Nanobody replacements against a bacterial DNA-binding domain, worked through one mutant at a time

The target is a DNA-binding domain-containing protein from Pseudomonadota, possibly one domain of a longer chain.

Target sequence: MVEIEPAVADLAPTADQLTPYDEARLRLYLRLLDAEAEGADWREVARIVLKRDPAREPGRSRLCWSTHLSRARWIAGRCFGEAISPGTRKSRRK

Starting nanobody, numbered sequentially from its first residue: QVQLQESGGGLVQAGGSLRLSCAASGRIPDDVIFGWFRQAPGKEREFVAAIDGGGRLANYADSVKGRFTISRDNAKNTVYLQMNSLKPEDTAVYYCAALDYPGDDTPADYWGQGTQVTVSS

In silico complex, binder last:
Amino acid sequence: MVEIEPAVADLAPTADQLTPYDEARLRLYLRLLDAEAEGADWREVARIVLKRDPAREPGRSRLCWSTHLSRARWIAGRCFGEAISPGTRKSRRK
Amino acid sequence: QVQLQESGGGLVQAGGSLRLSCAASGRIPDDVIFGWFRQAPGKEREFVAAIDGGGRLANYADSVKGRFTISRDNAKNTVYLQMNSLKPEDTAVYYCAALDYPGDDTPADYWGQGTQVTVSS
């Protein structure tokens, strides 16, 4: 697959509605929530999911992980109450 | 590069308020992110709040949303953390950070020495 996802920003959005940034990264949000549910170490999650380097930039990596995880939780609560299935909801139509 | 000096920490009773300040000096990159992090004893340093260099976007950890406000005074190169409705679990050393992109020979993160916040019940 060609990498078509835009870069992950340092700060996730805080808007009260789903943004285009969010819609392009729904799979990323699901991966963050899955990793949290498994108790994964945040450094490994930042490195693997967010493509950050916690050894070189620990502050930016922690920031990126924290804000995107918080955003993922908000999206899940808005879209499915307590359940999470953000997936490819809007992109499934081709 | 960037030097950071925190102030405003102290002892406060639960429900109280404190305002932390972080004075930034030196060469401040245009797109630097300023952040507040905290570290309680025996725990890893965790994100609290961040604001972009233009002061337009702020983000908060879930545990402090609605209680803490980050702001920036561009004229003074100073970042603030207003902490309201403080809880004992907010007790930590609070660090100001200036978060830039990594260069070949320069660190990406600049940190202050920290200021202790202690919230008693």
């Amino acid at each position: 697959m060609v990498e078509i996802e835009p870069a992950v920003a340092d700060l996730a959005p805080t808007a009260d509605q789903l943004t285009p940034y969010d819609e392009a990264r729904l799979r990323l949000y699901l991966r963050l929530l899955d990793a949290e549910a498994e108790g994964a170490d945040w450094r490994e999650v930042a490195r693997i999911v967010l493509k950050r380097d916690p050894a070189r930039e620990p502050g930016r990596s922690r920031l990126c992980w924290s804000t995107h995880l918080s955003r993922a939780r908000w999206i899940a609560g808005r879209c499915f109450g307590e359940a999470i299935s953000p997936g490819t909801r809007k992109s499934r139509r081709k | 590069q960037v030097q950071l000096q925190e102030s405003g920490g102290g002892l406060v009773q639960a429900g109280g308020s404190l305002r932390l300040s972080c004075a930034a000096s030196g060469r401040i990159p245009d797109d630097v992110i300023f952040g507040w992090f905290r570290q309680a004893p025996g725990k890893e340093r965790e994100f609290v709040a961040a604001i972009d260099g233009g002061g337009r976007l702020a983000n908060y950890a879930d545990s402090v949303k609605g209680r803490f406000t980050i702001s920036r005074d561009n004229a003074k190169n100073t970042v603030y953390l207003q902490m309201n409705s403080l809880k004992p679990e907010d007790t930590a050393v609070y660090y100001c950070a200036a978060l830039d992109y990594p260069g070949d020979d320069t660190p990406a993160d600049y940190w202050g020495q920290g200021t202790q916040v202690t919230v008693s019940s």

Structures and outcomes alike are computed, not measured: each verdict on binding is derived from interface scores on predicted structures.

1. Q: If we make G103K + D109E in the starting design, do we lose affinity?
A: Yes, predicted affinity falls by a large margin, and the running best stays as it is. Both residues sit in CDR3. G103 only grazes the target's R56, while D109 packs on target P58 and its side chain hydrogen-bonds to the backbone of target G59. The mutant gets no reliable placement on the target, so its new contacts cannot be read. Lysine may be unwelcome because it brings positive charge near target R56, but the two replacements came together and neither can be blamed alone.

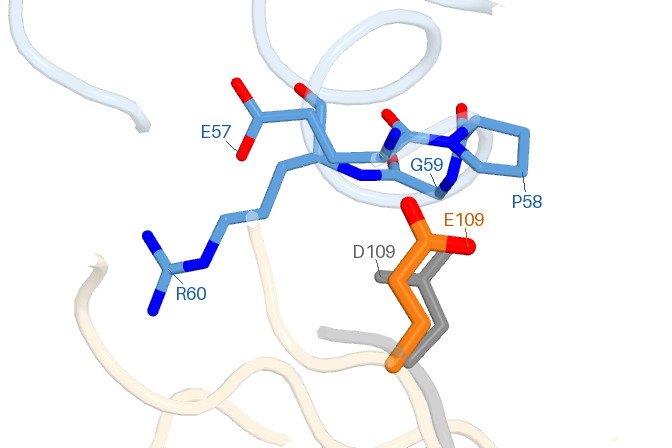
Close-up of D109E, with the variant laid onto the earlier design's pose: old side chain gray, new one orange, and target residues E57, P58, G59 and R60 blue. Throughout, dashed lines are the polar contacts of just the one model drawn; the text follows the consensus of the predictions, so the two can differ.

2. Q: With respect to the target, does the G103Y + D109Y variant of the binder bind more tightly than the running best?
A: No; predicted binding is far weaker, and the running best is kept. The same two CDR3 positions now both carry tyrosine. At 109, a small charged side chain that bonds to the backbone of target G59 gives way to a bulky, uncharged aromatic one. Once more the model cannot settle where the binder sits. Tyrosine's size and missing charge may both count against it at 109, though the pairing leaves the share of each replacement open.

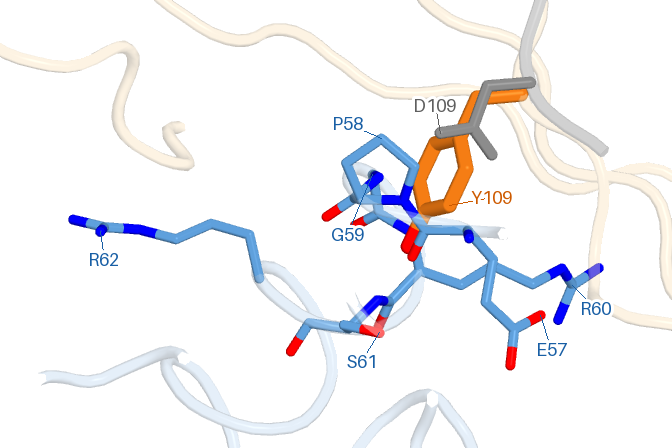
Close-up of D109Y, with the variant laid onto the earlier design's pose, showing target residues E57, P58, G59, R60, S61 and R62.

3. Q: Would I33S + L99K be considered an affinity-maturing change?
A: No, it is predicted to erode affinity severely, so the running best is unchanged. I33, in CDR1, packs on the target's D10, R60 and L63. L99, in CDR3, packs on target G59 and R60, and its backbone hydrogen-bonds to R60. Both replacements trade a greasy side chain for a polar one, and no dependable docking is predicted afterwards. The likely reason is lost hydrophobic contact, but this mutant cannot say which position matters more.

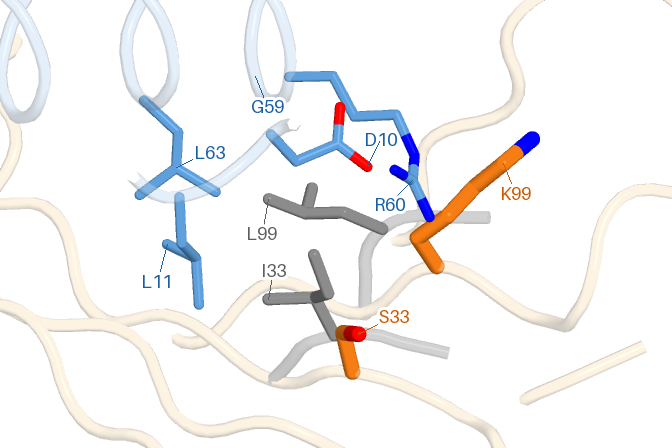
Close-up of I33S and L99K, with the variant laid onto the earlier design's pose, showing target residues D10, L11, G59, R60 and L63.

4. Q: Can you please tell me, is the D109E variant better, worse, or the same as the running best for binding the target?
A: Worse, and by a wide margin in the prediction; D109 stays. Here the CDR3 replacement is tested without any partner. Aspartate packs on target P58 and its side chain bonds to the backbone of target G59. Glutamate has the same charge but is one carbon longer, and with it the predicted placement becomes untrustworthy. The extra length may not fit this version of the binder. It also means that D109E could by itself account for the failure of G103K + D109E.

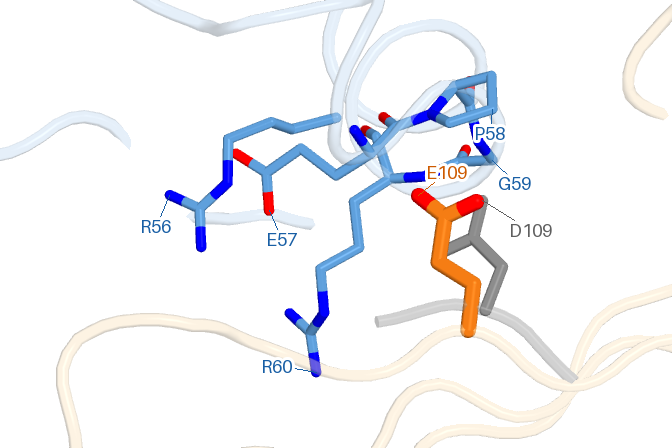
Close-up of D109E, with the variant laid onto the earlier design's pose, showing target residues R56, E57, P58, G59 and R60.

5. Q: If we make I33K + L99D, do we lose affinity?
A: Yes, predicted affinity drops heavily, and the running best stands. On paper the charges look well chosen: lysine in CDR1 would lie near the target's D10, and aspartate in CDR3 near the target's R60. Yet the model finds no trustworthy arrangement for the pair. The inference is that opposite charges do not make up for the hydrophobic packing that I33 and L99 provide, although the two effects remain tangled together here.

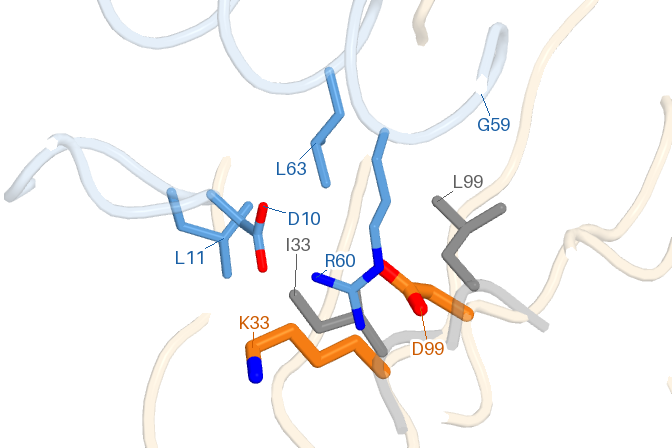
Close-up of L99D and I33K, with the variant laid onto the earlier design's pose, showing target residues D10, L11, G59, R60 and L63.

6. Q: With respect to the target, does the N59V variant of the binder bind more tightly than the running best?
A: No; binding is predicted to be much weaker, and N59 is retained. N59 lies in CDR2, where its side chain hydrogen-bonds to the backbone of the target's A12 and packs on target T14 and T67. Valine is of similar bulk but has no polar group, so it cannot make that bond. The predicted pose is no longer dependable, and the missing hydrogen bond is the probable cause.

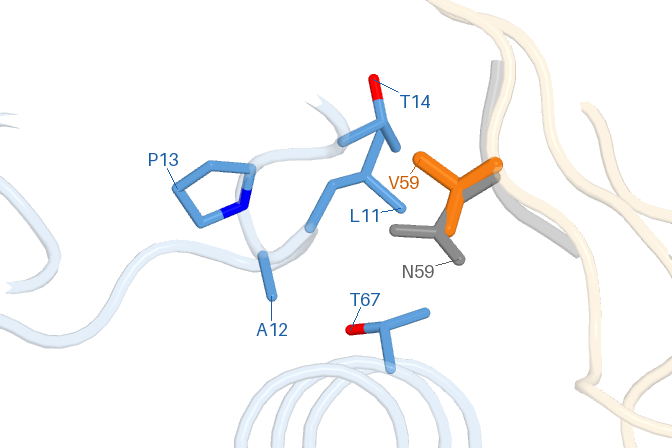
Close-up of N59V, showing target residues L11, A12, P13, T14 and T67.

7. Q: Would L99V be considered an affinity-maturing change?
A: No, it is expected to erode affinity badly, and L99 remains. This CDR3 leucine packs on target G59 and R60, with a backbone hydrogen bond to R60. Valine is just as greasy but smaller, and the mutant still loses its well-defined predicted placement. Hydrophobic character alone therefore seems insufficient at 99; the side chain probably also needs enough size to cover this patch of the target.

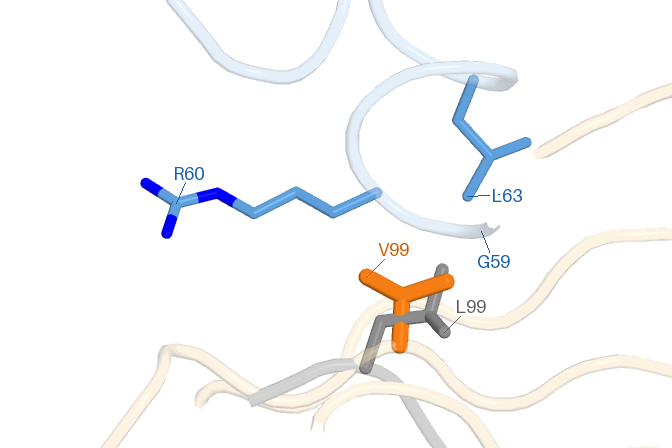
Close-up of L99V, showing target residues G59, R60 and L63.

8. Q: Can you please tell me, is the L99F variant better, worse, or the same as the running best for binding the target?
A: Better, according to the prediction, and F99 is carried forward. Phenylalanine keeps the packing on target G59 and R60 and adds target L63, while the backbone bond to R60 disappears. Around it, I33 exchanges target L63 for L11, L57 gains T14 and P107 gains R56, but P102 lets go of R56 and E57. The larger aromatic side chain plausibly covers more of the surface, enough to outweigh the lost bond.

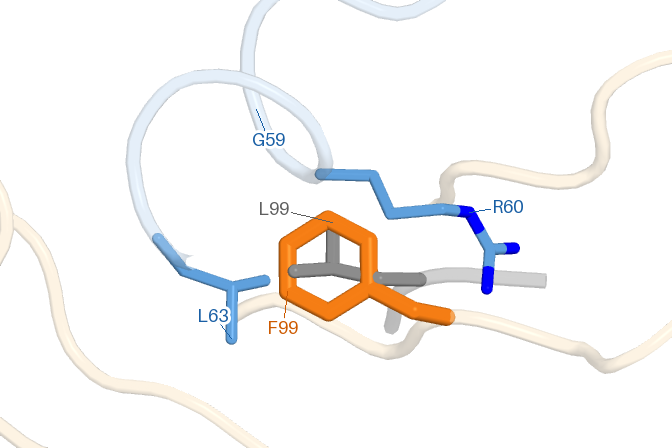
Close-up of L99F, showing target residues G59, R60 and L63.

9. Q: If we make F99W in the new running best, do we lose affinity?
A: Yes, predicted affinity falls sharply, and F99 is kept. Locally the replacement looks harmless: tryptophan still packs on target G59, R60 and L63, regains a backbone hydrogen bond to R60, and Y101 now packs on R60 as well. The losses lie elsewhere. I33 leaves target L11, F37 leaves R62, and E44 gives up its hydrogen bond to W42. Tryptophan's greater bulk may push the rest of the binder slightly out of place.

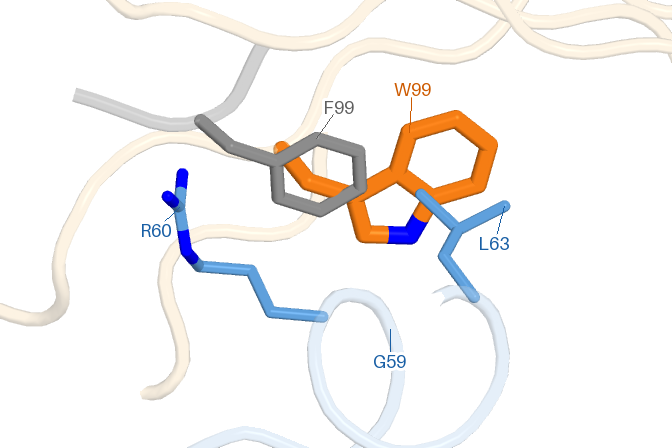
Close-up of F99W, showing target residues G59, R60 and L63.

10. Q: With respect to the target, does the D100P + P107S variant of the binder bind more tightly than the running best?
A: Yes, it is predicted to bind more tightly, and both CDR3 replacements are carried forward. Position 100 touches the target through its backbone, hydrogen-bonding to R60, and proline preserves that bond. P107 had packed on target R56 and E57; serine only skims them. A salt bridge between D109 and target R60 also goes. The listed contacts thus shrink while the prediction improves, so they do not explain the gain, and neither replacement can be given the credit.

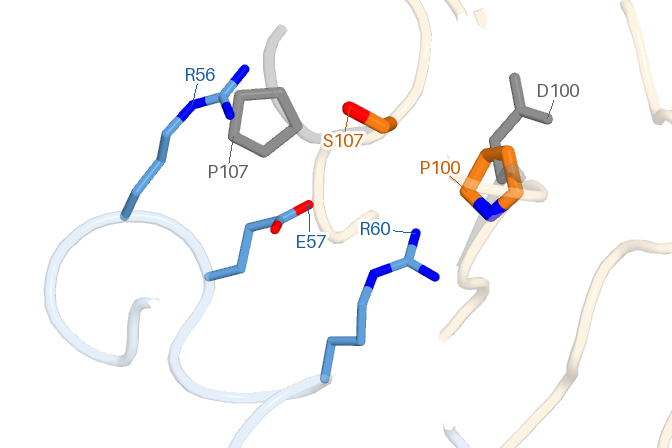
Close-up of P107S and D100P, showing target residues R56, E57 and R60.

11. Q: Would I33K be considered an affinity-maturing change?
A: No, it is predicted to erode affinity, and I33 stays. In the running best this CDR1 isoleucine packs on target D10 and L11. Lysine does form a salt bridge with D10, as its charge would suggest, and still packs against it, but contact with L11 is gone. L57 in CDR2 also loses its packing on target L11 and T14. The new charge pairing apparently does not repay the lost hydrophobic contact.

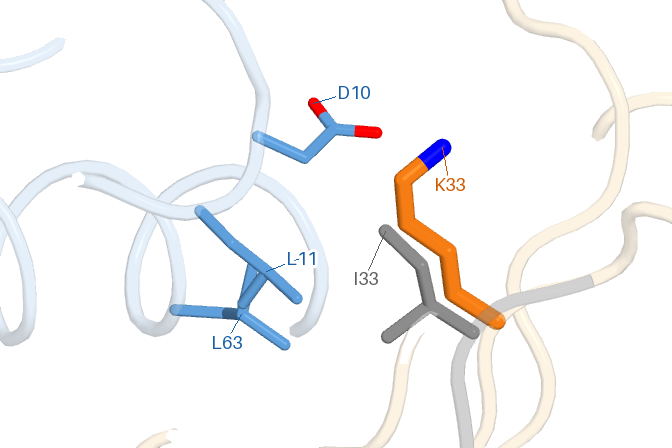
Close-up of I33K, showing target residues D10, L11 and L63.

12. Q: Can you please tell me, is the F99Q variant better, worse, or the same as the running best for binding the target?
A: Worse, with a large predicted loss, so F99 remains. The phenylalanine packs on target G59, R60 and L63 from CDR3. Glutamine is polar and has no aromatic ring, and the model no longer places the binder with any certainty. A polar side chain seems a poor substitute for a greasy one at this spot.

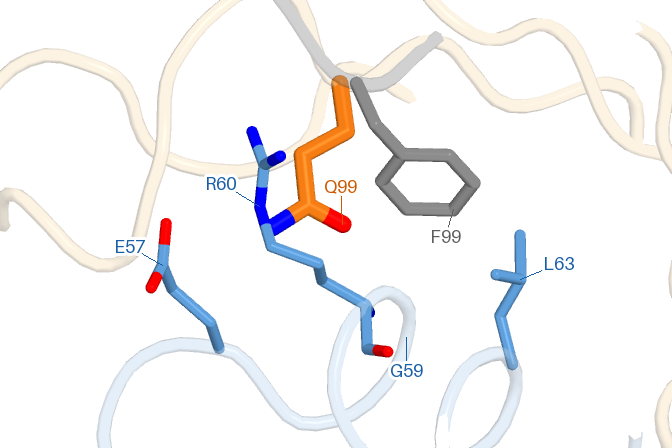
Close-up of F99Q, with the variant laid onto the earlier design's pose, showing target residues E57, G59, R60 and L63.

13. Q: If we make I51V + N59T, do we lose affinity?
A: Yes, predicted affinity falls, and the running best is untouched. Both positions are in CDR2. I51 has only a glancing contact with target L11, which valine does not hold. N59 packs on target L11 and T67 and bonds through its side chain to the backbone of A12; threonine merely brushes L11, T14 and T67, and the bond is lost. Threonine is polar but smaller, so it may not reach as asparagine does. The loss probably owes more to 59, yet the pairing leaves that unproven.

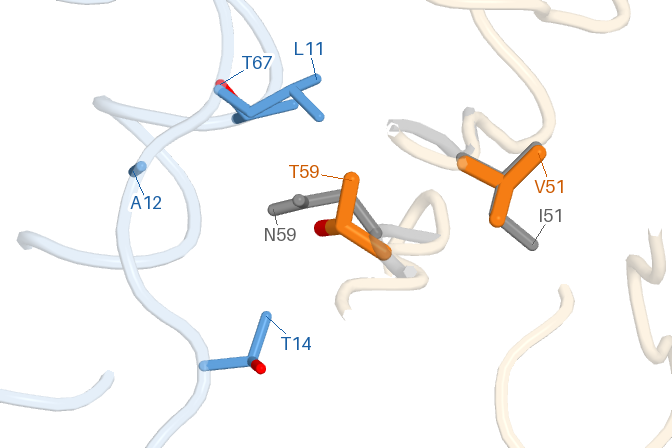
Close-up of N59T and I51V, showing target residues L11, A12, T14 and T67.

14. Q: With respect to the target, does the A58L variant of the binder bind more tightly than the running best?
A: No; predicted binding is far weaker, and A58 is kept. This small CDR2 residue has only a faint contact with the target's T14, so little direct binding is at stake. Even so, leucine leaves the model without a credible placement. The old contacts do not account for so large a drop; the added bulk may simply not be tolerated here.

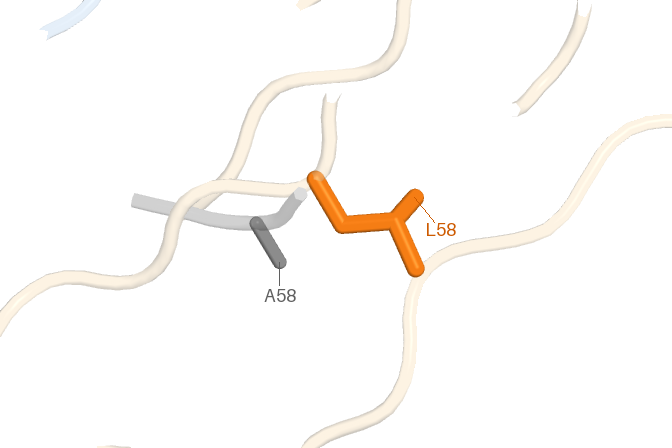
Close-up of A58L, with no target residue close enough to be drawn.

15. Q: Would P102S be considered an affinity-maturing change?
A: No, the prediction is that it erodes affinity, and P102 stays. This CDR3 proline only lightly meets target D10 and R60. Serine gains plenty: backbone hydrogen bonds to target R56 and E57, a side-chain bond to E57, and packing on E57. But the whole pose shifts. D31 now pairs with target R60 while sitting near the like-charged D10, and I33 moves from L11 to R60. F37 loses target G59 and R62. The new polar contacts seem not to compensate for the lost hydrophobic ones.

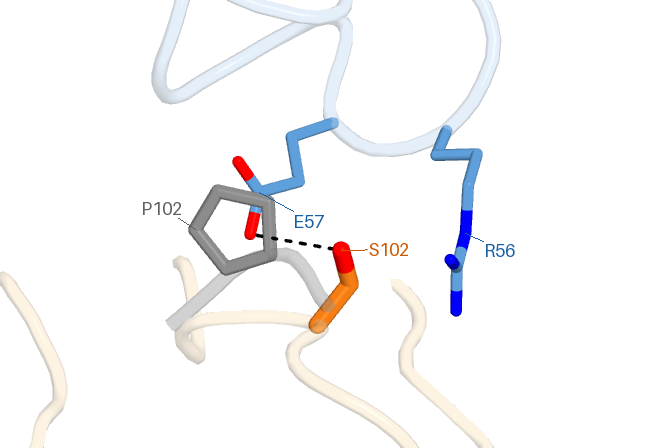
Close-up of P102S, with the old binder laid onto the new pose, showing target residues R56 and E57.

16. Q: Can you please tell me, is the D109E variant, now made in the current running best, better, worse, or the same for binding the target?
A: Better, by prediction, and E109 is carried forward. Aspartate and glutamate make the same listed contacts: packing on target E57 and G59, side-chain hydrogen bonds to the backbone of G59 and R60, and an uneasy closeness to the negative charge of E57. The only addition is D62 packing on target S70, too little to explain the gain clearly. The same replacement failed in the starting design. Since then positions 99, 100 and 107 have changed, so its value appears to depend on its surroundings, though which change matters is unknown.

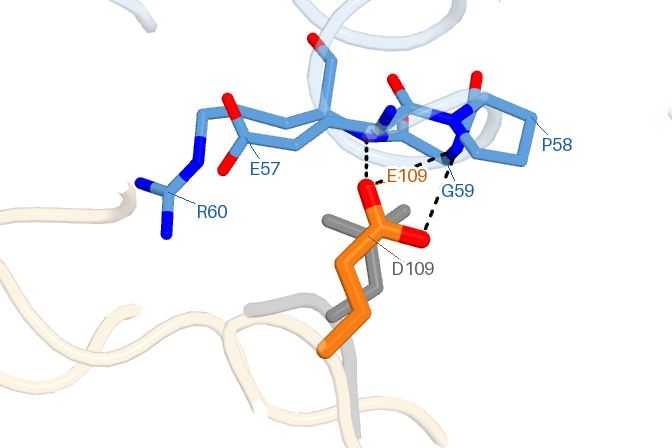
Close-up of D109E, showing target residues E57, P58, G59 and R60.

17. Q: If we make E109N, do we lose affinity?
A: Yes, a great deal of it in the prediction, and E109 stays. Asparagine can still hydrogen-bond, but it is shorter than glutamate and carries no charge. In the model it holds no lasting contact with the target, and the binder takes up a different pose altogether. The bonds to the backbone of target G59 and R60 vanish, which suggests that an acidic side chain matters at this CDR3 position.

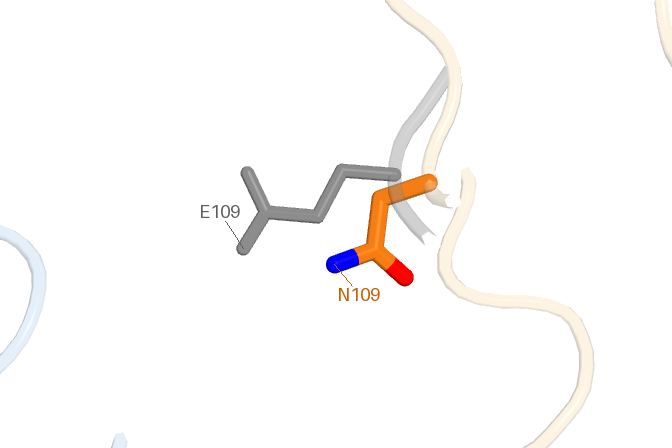
Close-up of E109N, with the old binder laid onto the new pose and no target residue close enough to be drawn.

18. Q: With respect to the target, does the F99D variant of the binder bind more tightly than the running best?
A: No; binding is predicted to be much weaker, and F99 is kept. Aspartate's negative charge might be expected to suit the target's R60, but it cannot replace the packing of phenylalanine on G59, R60 and L63. No believable pose emerges. With no second replacement to confuse matters, this points to hydrophobic cover, not charge, as the need at 99.

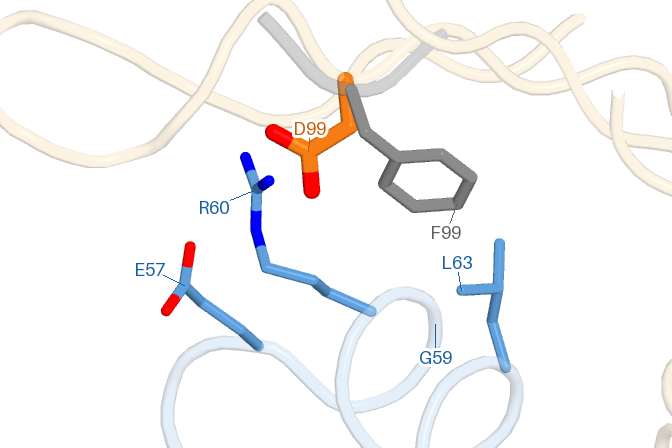
Close-up of F99D, with the variant laid onto the earlier design's pose, showing target residues E57, G59, R60 and L63.

19. Q: Would L57S be considered an affinity-maturing change?
A: No, predicted affinity stays about flat, and the running best keeps L57. This CDR2 leucine packs on target L11 and T14. Serine is smaller and polar, keeping just a light touch on T14. Losing that packing costs almost nothing in the prediction, so L57 probably contributes little in this design.

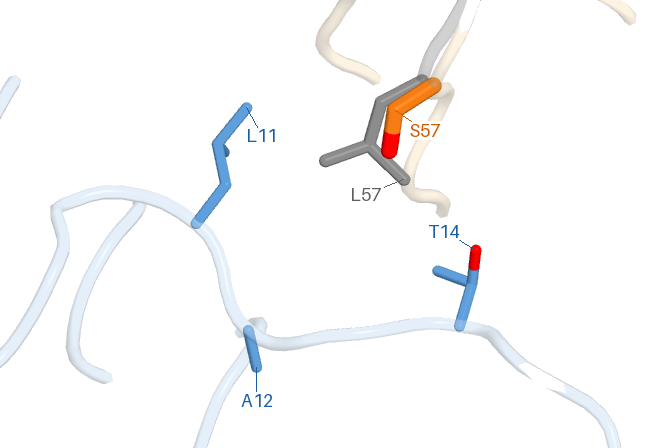
Close-up of L57S, showing target residues L11, A12 and T14.

The overall best is therefore the starting nanobody with L99F + D100P + P107S + D109E, predicted to bind far better than the start.

Final design: QVQLQESGGGLVQAGGSLRLSCAASGRIPDDVIFGWFRQAPGKEREFVAAIDGGGRLANYADSVKGRFTISRDNAKNTVYLQMNSLKPEDTAVYYCAAFPYPGDDTSAEYWGQGTQVTVSS

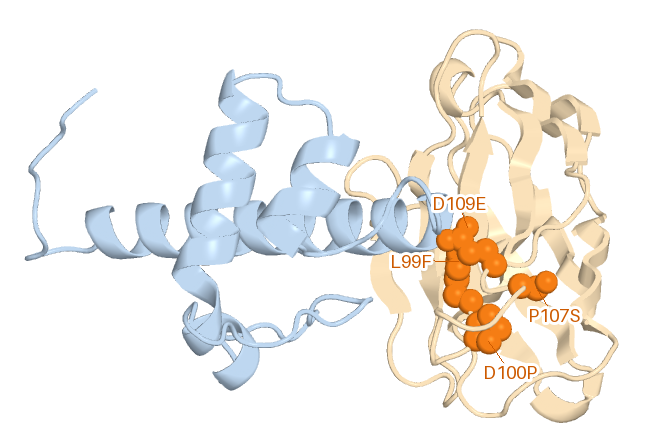
The whole final complex, with the target pale blue, the binder pale orange, and the side chains that differ from the start shown as orange spheres.

What this target wants from a binder, as far as the predictions go, is a greasy centre with well-placed polar contacts around it. Position 99 is the clearest case. Phenylalanine is favored, covering target G59, R60 and L63. Valine, glutamine, aspartate and tryptophan all do far worse, so the side chain should be hydrophobic and large, but not the largest. Position 33 favors isoleucine against target D10 and L11; lysine loses out even when it pairs with D10.

Position 59 favors asparagine, whose side chain bonds to the backbone of target A12. Valine fails there, and threonine does worse in company with I51V. Position 109 favors an acid. Glutamate is preferred in the final design and aspartate in the starting one, while asparagine fails in the final setting; tyrosine failed too, but alongside G103Y.

Some positions call for restraint. The predictions favor leaving A58 small and P102 as proline, while L57 tolerates serine. D100P + P107S helps as a pair, with the credit unassigned. Both replacements at G103 came with changes at 109, so that position remains unjudged.

The framework also contributes to the modelled interface: F47 packs on target L63, S66 and T67, E44 pairs with R43 and R62, and D62 pairs with R73. None of these was varied, so keeping them is a sensible default, not a tested rule. Above all, the predictions warn against buying a new charge pair or hydrogen bond at the price of hydrophobic packing, and against assuming that a replacement which fails in one version of the binder will fail in the next.